Designing a nanobody against ApaG

The starting design is a 112-residue nanobody that has no reliably predicted position on its target, the Co2+/Mg2+ efflux protein ApaG from Bacteroidota. All structures and binding outcomes described here come from a predictive model rather than from measurement.

Target sequence: MKLARQISSIQVSAKVEYLFAQSIPDQHQFVFKYTISIFNGSLEYITIWSREWTITDAVGKTLFVKGAGIVGQTPCIAPGSTHTYSSFCNFSTEWGRMRGCYWATDASGASVKIDIPAFLLHSVALLN

Starting nanobody: EVQLVESGGGLVQAGGSLRLSCVASGITVSTEVLAWYRQPPGNERDWVATIFGDRTYYADSVKGRFTVSRDNAKNTLYLQMNSLEPEDTATYYCWDFLNDIWGQGTLVTVSS

Structure prediction before any mutation:
Amino acid sequence: MKLARQISSIQVSAKVEYLFAQSIPDQHQFVFKYTISIFNGSLEYITIWSREWTITDAVGKTLFVKGAGIVGQTPCIAPGSTHTYSSFCNFSTEWGRMRGCYWATDASGASVKIDIPAFLLHSVALLN
Amino acid sequence: EVQLVESGGGLVQAGGSLRLSCVASGITVSTEVLAWYRQPPGNERDWVATIFGDRTYYADSVKGRFTVSRDNAKNTLYLQMNSLEPEDTATYYCWDFLNDIWGQGTLVTVSS
């Protein structure tokens, strides 16, 4: 059982880029780069130790990912600061979604859960 | 808070037409993956149609008879149902892929 405090002053956002050159649609390979920004609006330093992802494609196939750190690091985010990183996700469909959480500690060493709101990844043109 | 509210269901004779509406709040229909499902009495929910951007997708059982569309200004999803058959009798739901949210449903009854 994980006992963790929620801190609503931490805001997570995502930006997604479809990587045309790395994708092979005829082979059902759709590659995306996602950039996560984690803003620490609290008055405490927050250190992120791990992440959990739920990744769902357009036909409902779901993959659960757990891992230590973020891109090999355990960032410590100062009050009022933002940590930004990028990573990649490959889907066998033209769109999917990601959601999850980070696990962190506050300045007192107490456990903190940071929710990652769901975001869409897609290669579909939306200019209409 | 995301909400989807369906309307437009009712009783219609076979061969008739009906248009369902799904008014969305908390999301923007132009940028979301949205779908229609239906649940015939005593059965499981069946996929009907999906819209995402300019792309539309249909179950084989409704192709050529049903058209999914949207009105971005009204933030509303539509399902135009033509040439209705008694087998189309069901409660119709709209669904948002990103948030996994369903509307309350609207009942369509097609009499022979």

Residues are numbered sequentially along each chain, not by an antibody scheme. Each variant is made from the best design so far, called the baseline, and compared with it.

What happens if the binder's CDR3 loop takes two swaps, L98F and D100E? Computed binding goes down. A branched side chain becomes aromatic and an acid grows by one carbon, but neither design settles convincingly on the target, so there are no contacts to explain the decline.

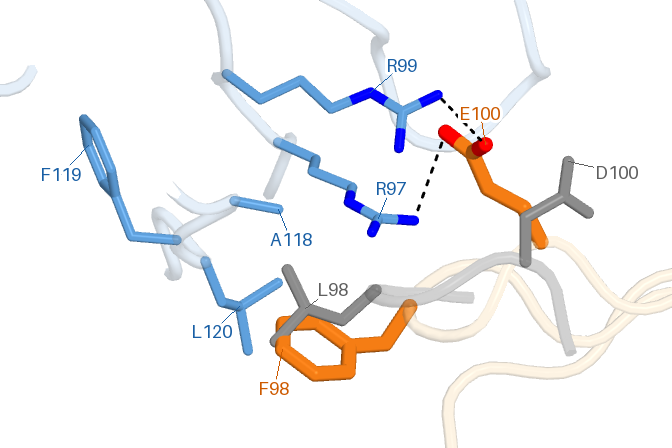
L98F and D100E, with old side chains in gray, new ones in orange, and target R97, R99, A118, F119 and L120 in blue. The close-ups each come from a single predicted structure, whose polar contacts are dashed; the text counts only contacts that most of the models share.

What about F52A in CDR2 together with D100W in CDR3? The modelled interaction gets weaker. One loop loses a ring while the other trades a charge for a bulky aromatic group. The binder's placement is still uncertain, and the two effects cannot be separated.

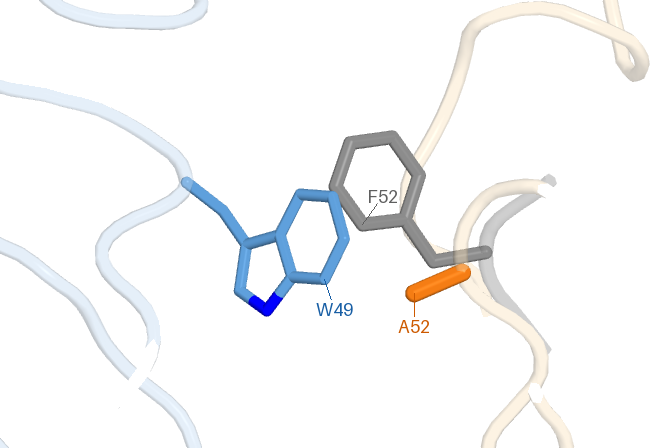
F52A near target W49, with the old binder laid onto the new pose.

How does the design respond to more positive charge, through V33K in CDR1 and D54R in CDR2? The pair is expected to hurt. Long basic side chains replace a small hydrophobic one and an acid, but without a dependable pose the cause is unclear. The starting design remains the baseline.

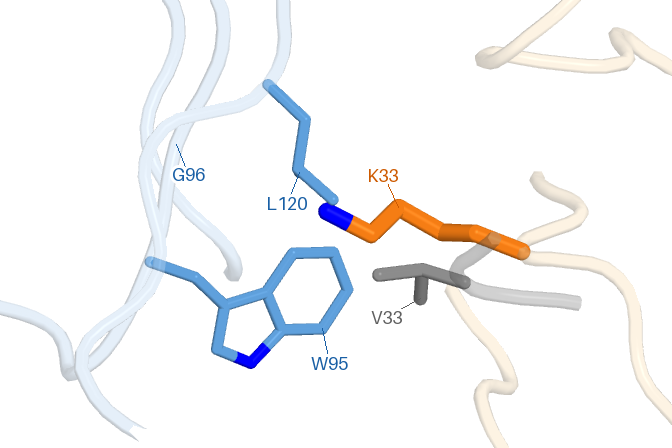
V33K with target W95, G96 and L120.

Suppose an arginine goes into CDR3 instead, as N99R? Computed binding goes up, and this variant becomes the baseline. The nanobody now sits definitely enough for its contacts to be read, with CDR2 and CDR3 against the target. Yet the new arginine has no consistent partner there. Its effect may be indirect, perhaps through the shape of the loop.

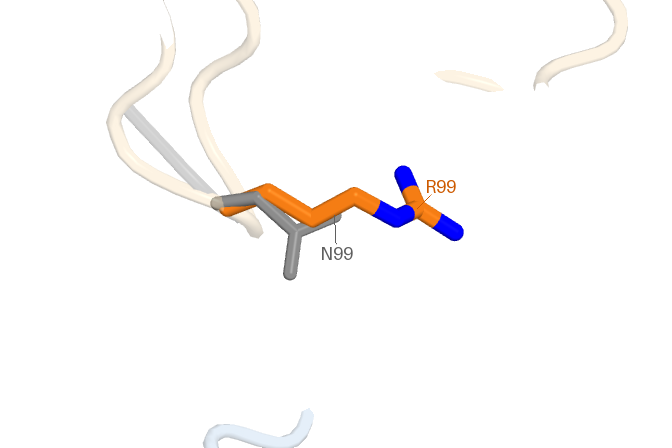
N99R, with no target residue close enough to be drawn.

What does F97M do, exchanging a CDR3 ring for a flexible chain? The modelled interaction gets much weaker. In the baseline, binder F97 rests against target D57, A58, W95, G96, R97 and L120, and its backbone forms a hydrogen bond to target R97. With methionine, the pose becomes unreliable. Both side chains are hydrophobic, which suggests that shape matters here too.

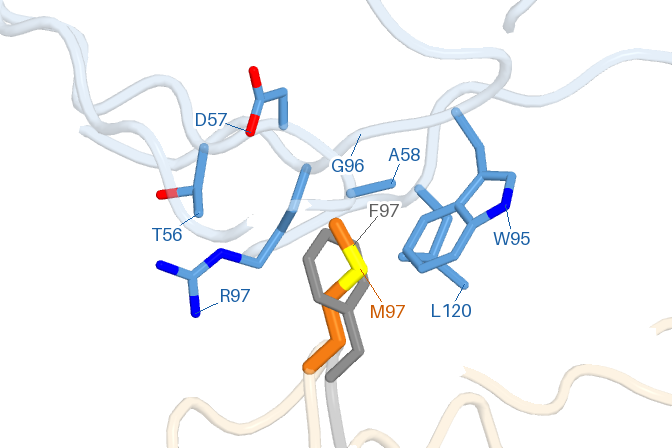
F97M among target residues including W95, R97 and L120.

How does a larger ring, F97W, fare alongside R55Y in CDR2? Computed binding drops sharply. The swaps remove the arginine that forms a salt bridge with target E94 and enlarge the side chain lying against target W95 and L120, and no clear pose remains. Lost charge pairing, crowding or both could be responsible.

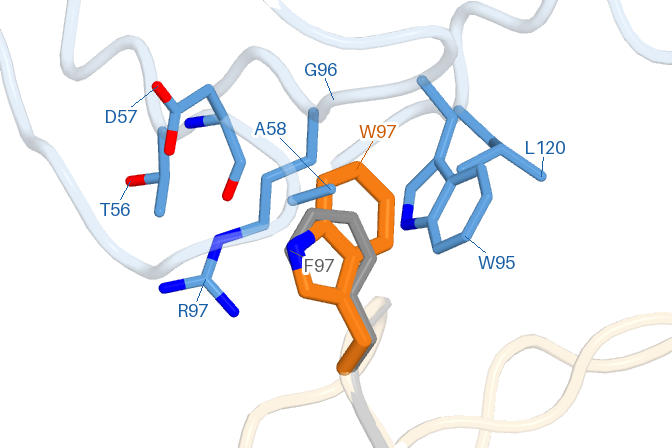
F97W laid onto the earlier design's pose, near target W95, R97 and L120.

What if the neighbouring CDR3 position becomes acidic, with L98D? This is expected to hurt badly. Binder L98 lies against target A118, F119 and L120, whereas the aspartate variant cannot be placed with confidence. A likely reason is that a carboxylate gives up water reluctantly and gains little from a nonpolar patch.

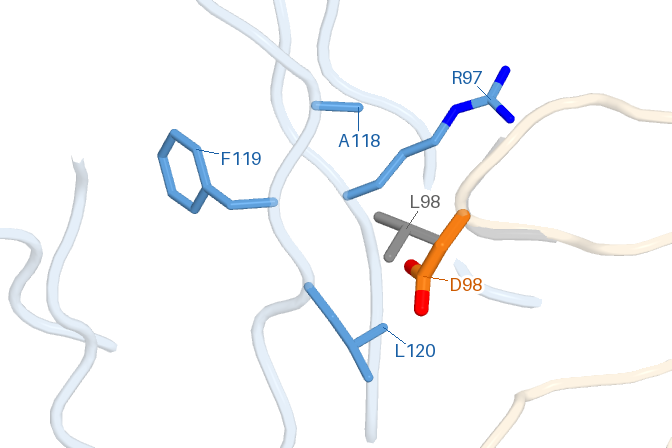
L98D laid onto the earlier design's pose, beside target R97, A118, F119 and L120.

Does T50I, which makes CDR2 more hydrophobic, help or hurt? The modelled interaction becomes far weaker. Binder T50 sits against target W95, and with isoleucine the nanobody no longer has a settled position. The extra bulk may not fit, or the threonine hydroxyl may be needed.

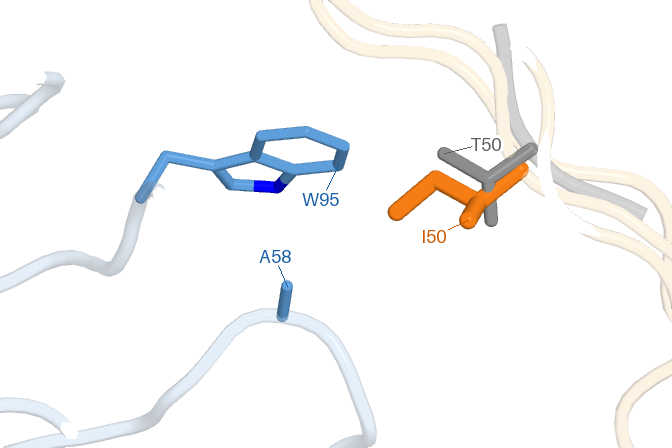
T50I laid onto the earlier design's pose, beside target A58 and W95.

Back in CDR3, what comes of L98W? Computed binding falls steeply. Leucine's packing against target A118, F119 and L120 gives way to an uncertain pose. Tryptophan offers plenty of nonpolar surface, so this patch probably selects for size and shape as well.

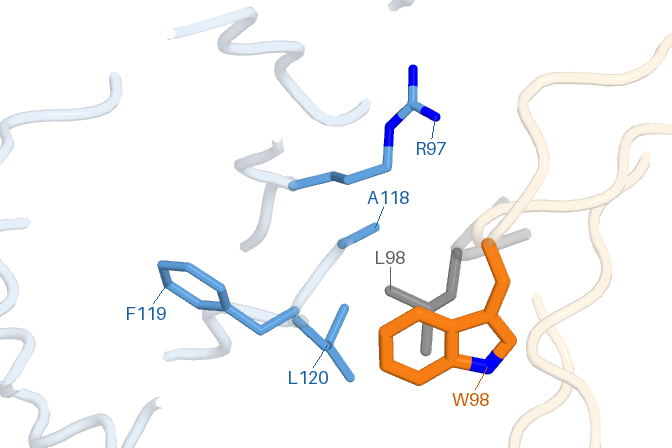
L98W with target R97, A118, F119 and L120.

How does F97L compare, with a branched side chain in place of the ring? It is expected to hurt a great deal. Phenylalanine's broad contact around target W95 and L120 has no trustworthy counterpart in this variant. Leucine may simply supply too little flat surface.

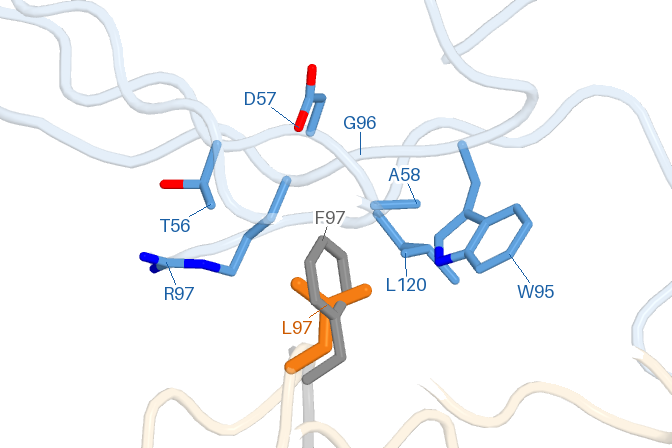
F97L among target residues including D57, W95 and L120.

And D100Y, further along CDR3? Computed binding is about unchanged, so the swap is not kept. Binder D100 only grazes target R97 and R99. Tyrosine packs against target R97, as binder L98 now does too, but the backbone hydrogen bond from binder F97 to that arginine disappears. The gains and the loss may cancel.

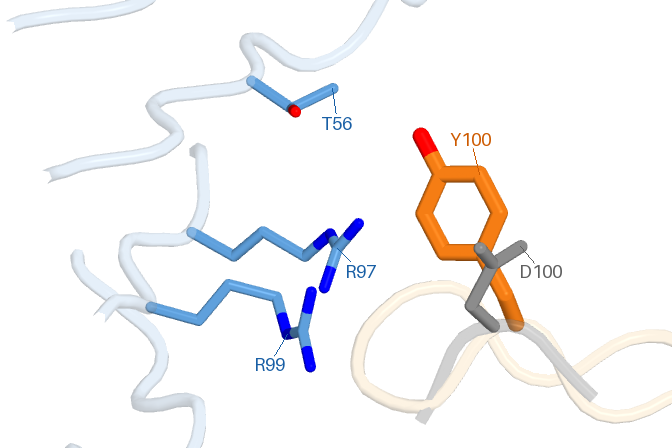
D100Y with target T56, R97 and R99.

What follows from pairing S30A in CDR1 with Y57L in CDR2? The modelled interaction gets stronger, and both swaps join N99R in the baseline. Binder position 30 makes no lasting target contact before or after. At position 57, leucine gives up tyrosine's hydrogen bond to target E94 but still leans on target W95. That bond appears dispensable, although neither swap can be credited alone.

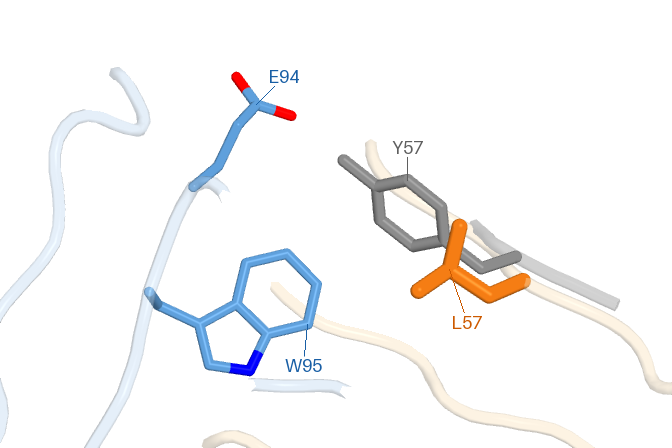
Y57L with target E94 and W95.

How does F97L behave on this new baseline? Computed binding again goes far down, this time with a readable pose. Leucine keeps the backbone hydrogen bond and the contacts with target T56, G96 and R97, but loses target D57, W95 and L120. In the binder's framework, Y37 gains hydrogen bonds to the backbone of target V59 and G60, and W47 meets V59. These additions apparently cannot replace the ring's reach.

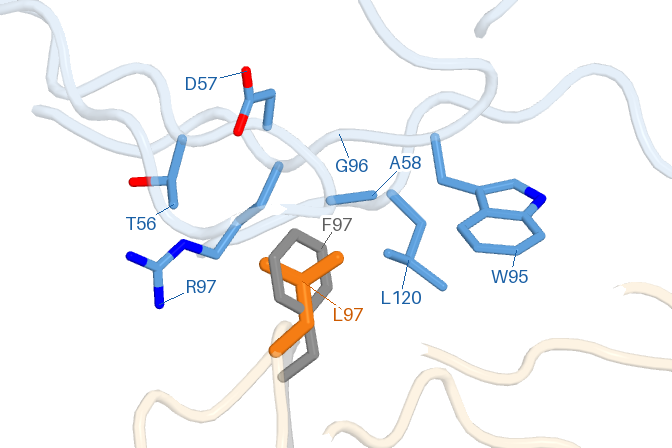
F97L with target residues including T56, G96 and R97.

What if a CDR2 glycine acquires a small polar side chain, through G53S? The modelled interaction holds roughly level, and the baseline keeps its glycine. Binder G53 just brushes target L126, while serine forms a hydrogen bond to the backbone of target A125. Such a bond may do little more than replace one with water.

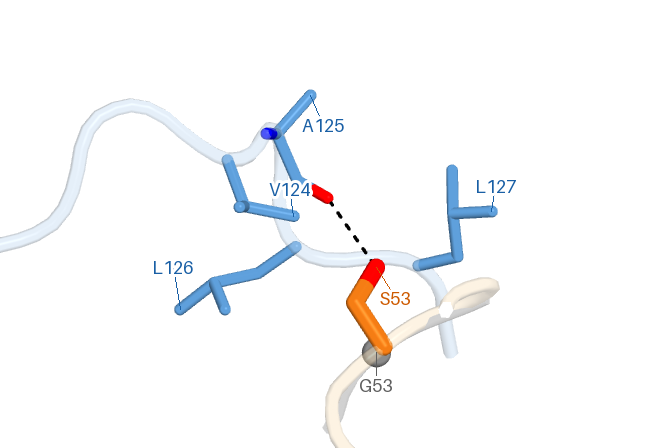
G53S beside target V124, A125, L126 and L127.

Where does F97M land now that S30A and Y57L are present? The modelled interaction is much weaker. Methionine reaches all of phenylalanine's partners plus target A58, and retains the backbone hydrogen bond. Binder W47 also gains contact with target V59, and binder T50 bonds to the backbone of target A58. The contacts do not explain the loss, though a flexible chain may pack less snugly than a rigid ring among the same neighbours.

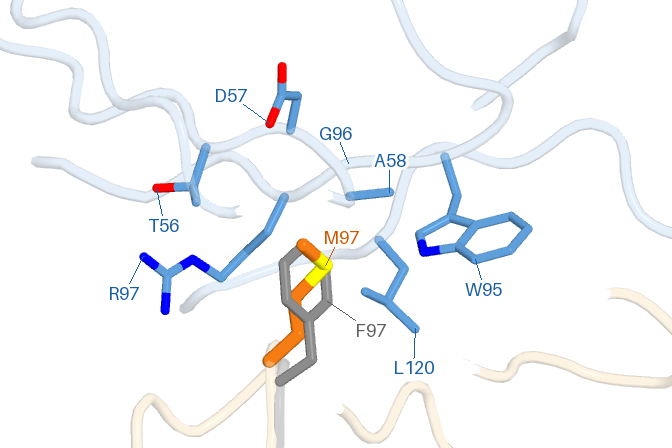
F97M with target residues including A58, W95 and L120.

What is the effect of L98Y, a ring bearing a hydroxyl? It is expected to hurt severely. Leucine's fit against target A118, F119 and L120 is replaced by no dependable arrangement. Taken with aspartate and tryptophan, this points to a preference for a moderately sized aliphatic side chain.

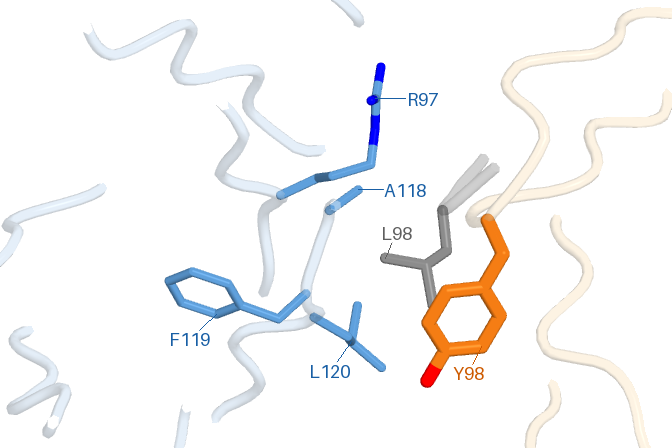
L98Y with target R97, A118, F119 and L120.

Suppose F97M comes with a second CDR3 swap, D100A? Computed binding goes down a long way. The baseline's D100 makes only glancing contact with target R97, its F97 is extensively packed, and the variant's pose is unresolved. Since F97M alone is already very costly, this says little about the alanine.

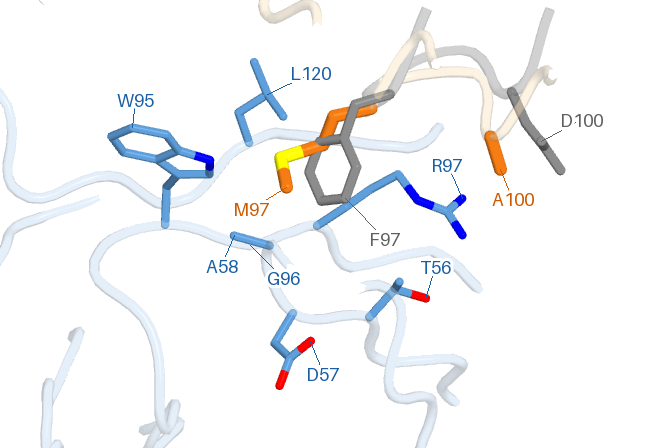
F97M and D100A with target residues including T56, W95 and R97.

What happens when V33A trims a side chain in CDR1? The modelled interaction gets stronger, and the swap enters the baseline. Valine presses against target W95 and L120, while alanine scarcely reaches W95. Elsewhere, binder W47 now packs against target V59, binder T50 forms a hydrogen bond to the backbone of target A58, and binder D100 makes a salt bridge with target R99. The smaller residue plausibly lets the surrounding surface settle more closely.

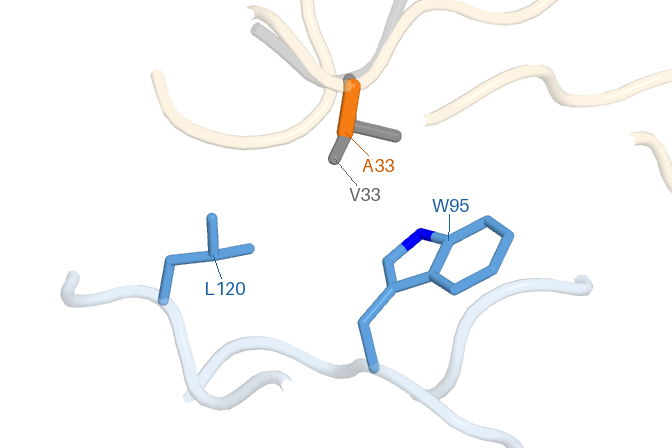
V33A with target W95 and L120.

With that alanine in place, how does F97W do on its own? Computed binding drops heavily. Phenylalanine spans target T56 to A58, W95 to R97, and L120, while tryptophan leaves the binder's position in doubt. Being aromatic is evidently not sufficient, and the double ring may be too large.

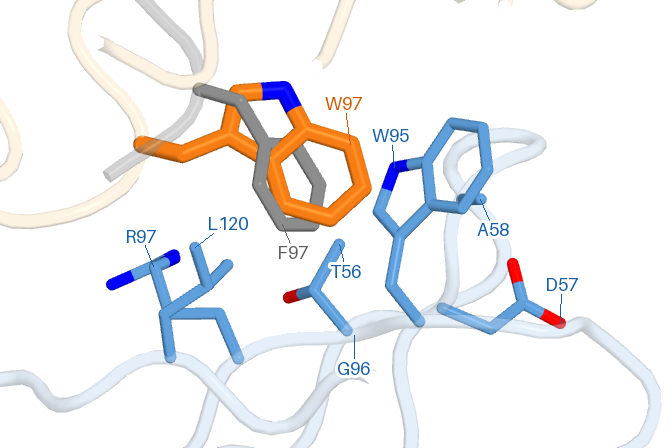
F97W among target residues including D57, W95 and L120.

The best design overall therefore carries S30A, V33A, Y57L and N99R. Its computed binding is far stronger than that of the starting nanobody, and its interface is predicted with moderate confidence.

Final sequence: EVQLVESGGGLVQAGGSLRLSCVASGITVATEALAWYRQPPGNERDWVATIFGDRTLYADSVKGRFTVSRDNAKNTLYLQMNSLEPEDTATYYCWDFLRDIWGQGTLVTVSS

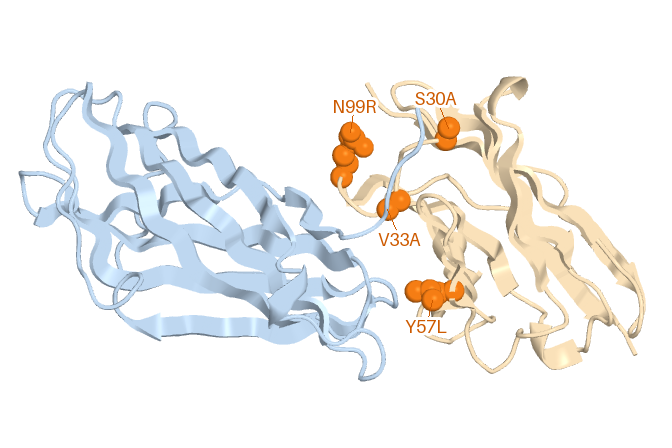
The whole final complex, with the target in pale blue, the binder in pale orange, and side chains that differ from the start as orange spheres.

So what does this target want from a binder? The predictions favor closely fitted hydrophobic packing on the strands around target W95 and L120. In CDR3, that means phenylalanine at binder position 97, with its backbone bonded to target R97, and leucine at 98 against target A118, F119 and L120. From CDR2, binder T50, F52, R55 and L57 gather around target W95, with F52 extending to target L120, H122, V124 and L126. The binder's framework W47 covers target V59.

Around this core, the favored design has binder T50 bonded to the backbone of target A58, and salt bridges from binder R55 to target E94 and from binder D100 to target R99. The predictions also favor a small residue at binder position 33 and arginine at 99, although neither makes much direct contact. They argue against methionine, leucine or tryptophan at binder position 97, an acid or a large ring at 98, and isoleucine at 50. Extra contacts elsewhere are not expected to make up for a poorer fit in the core.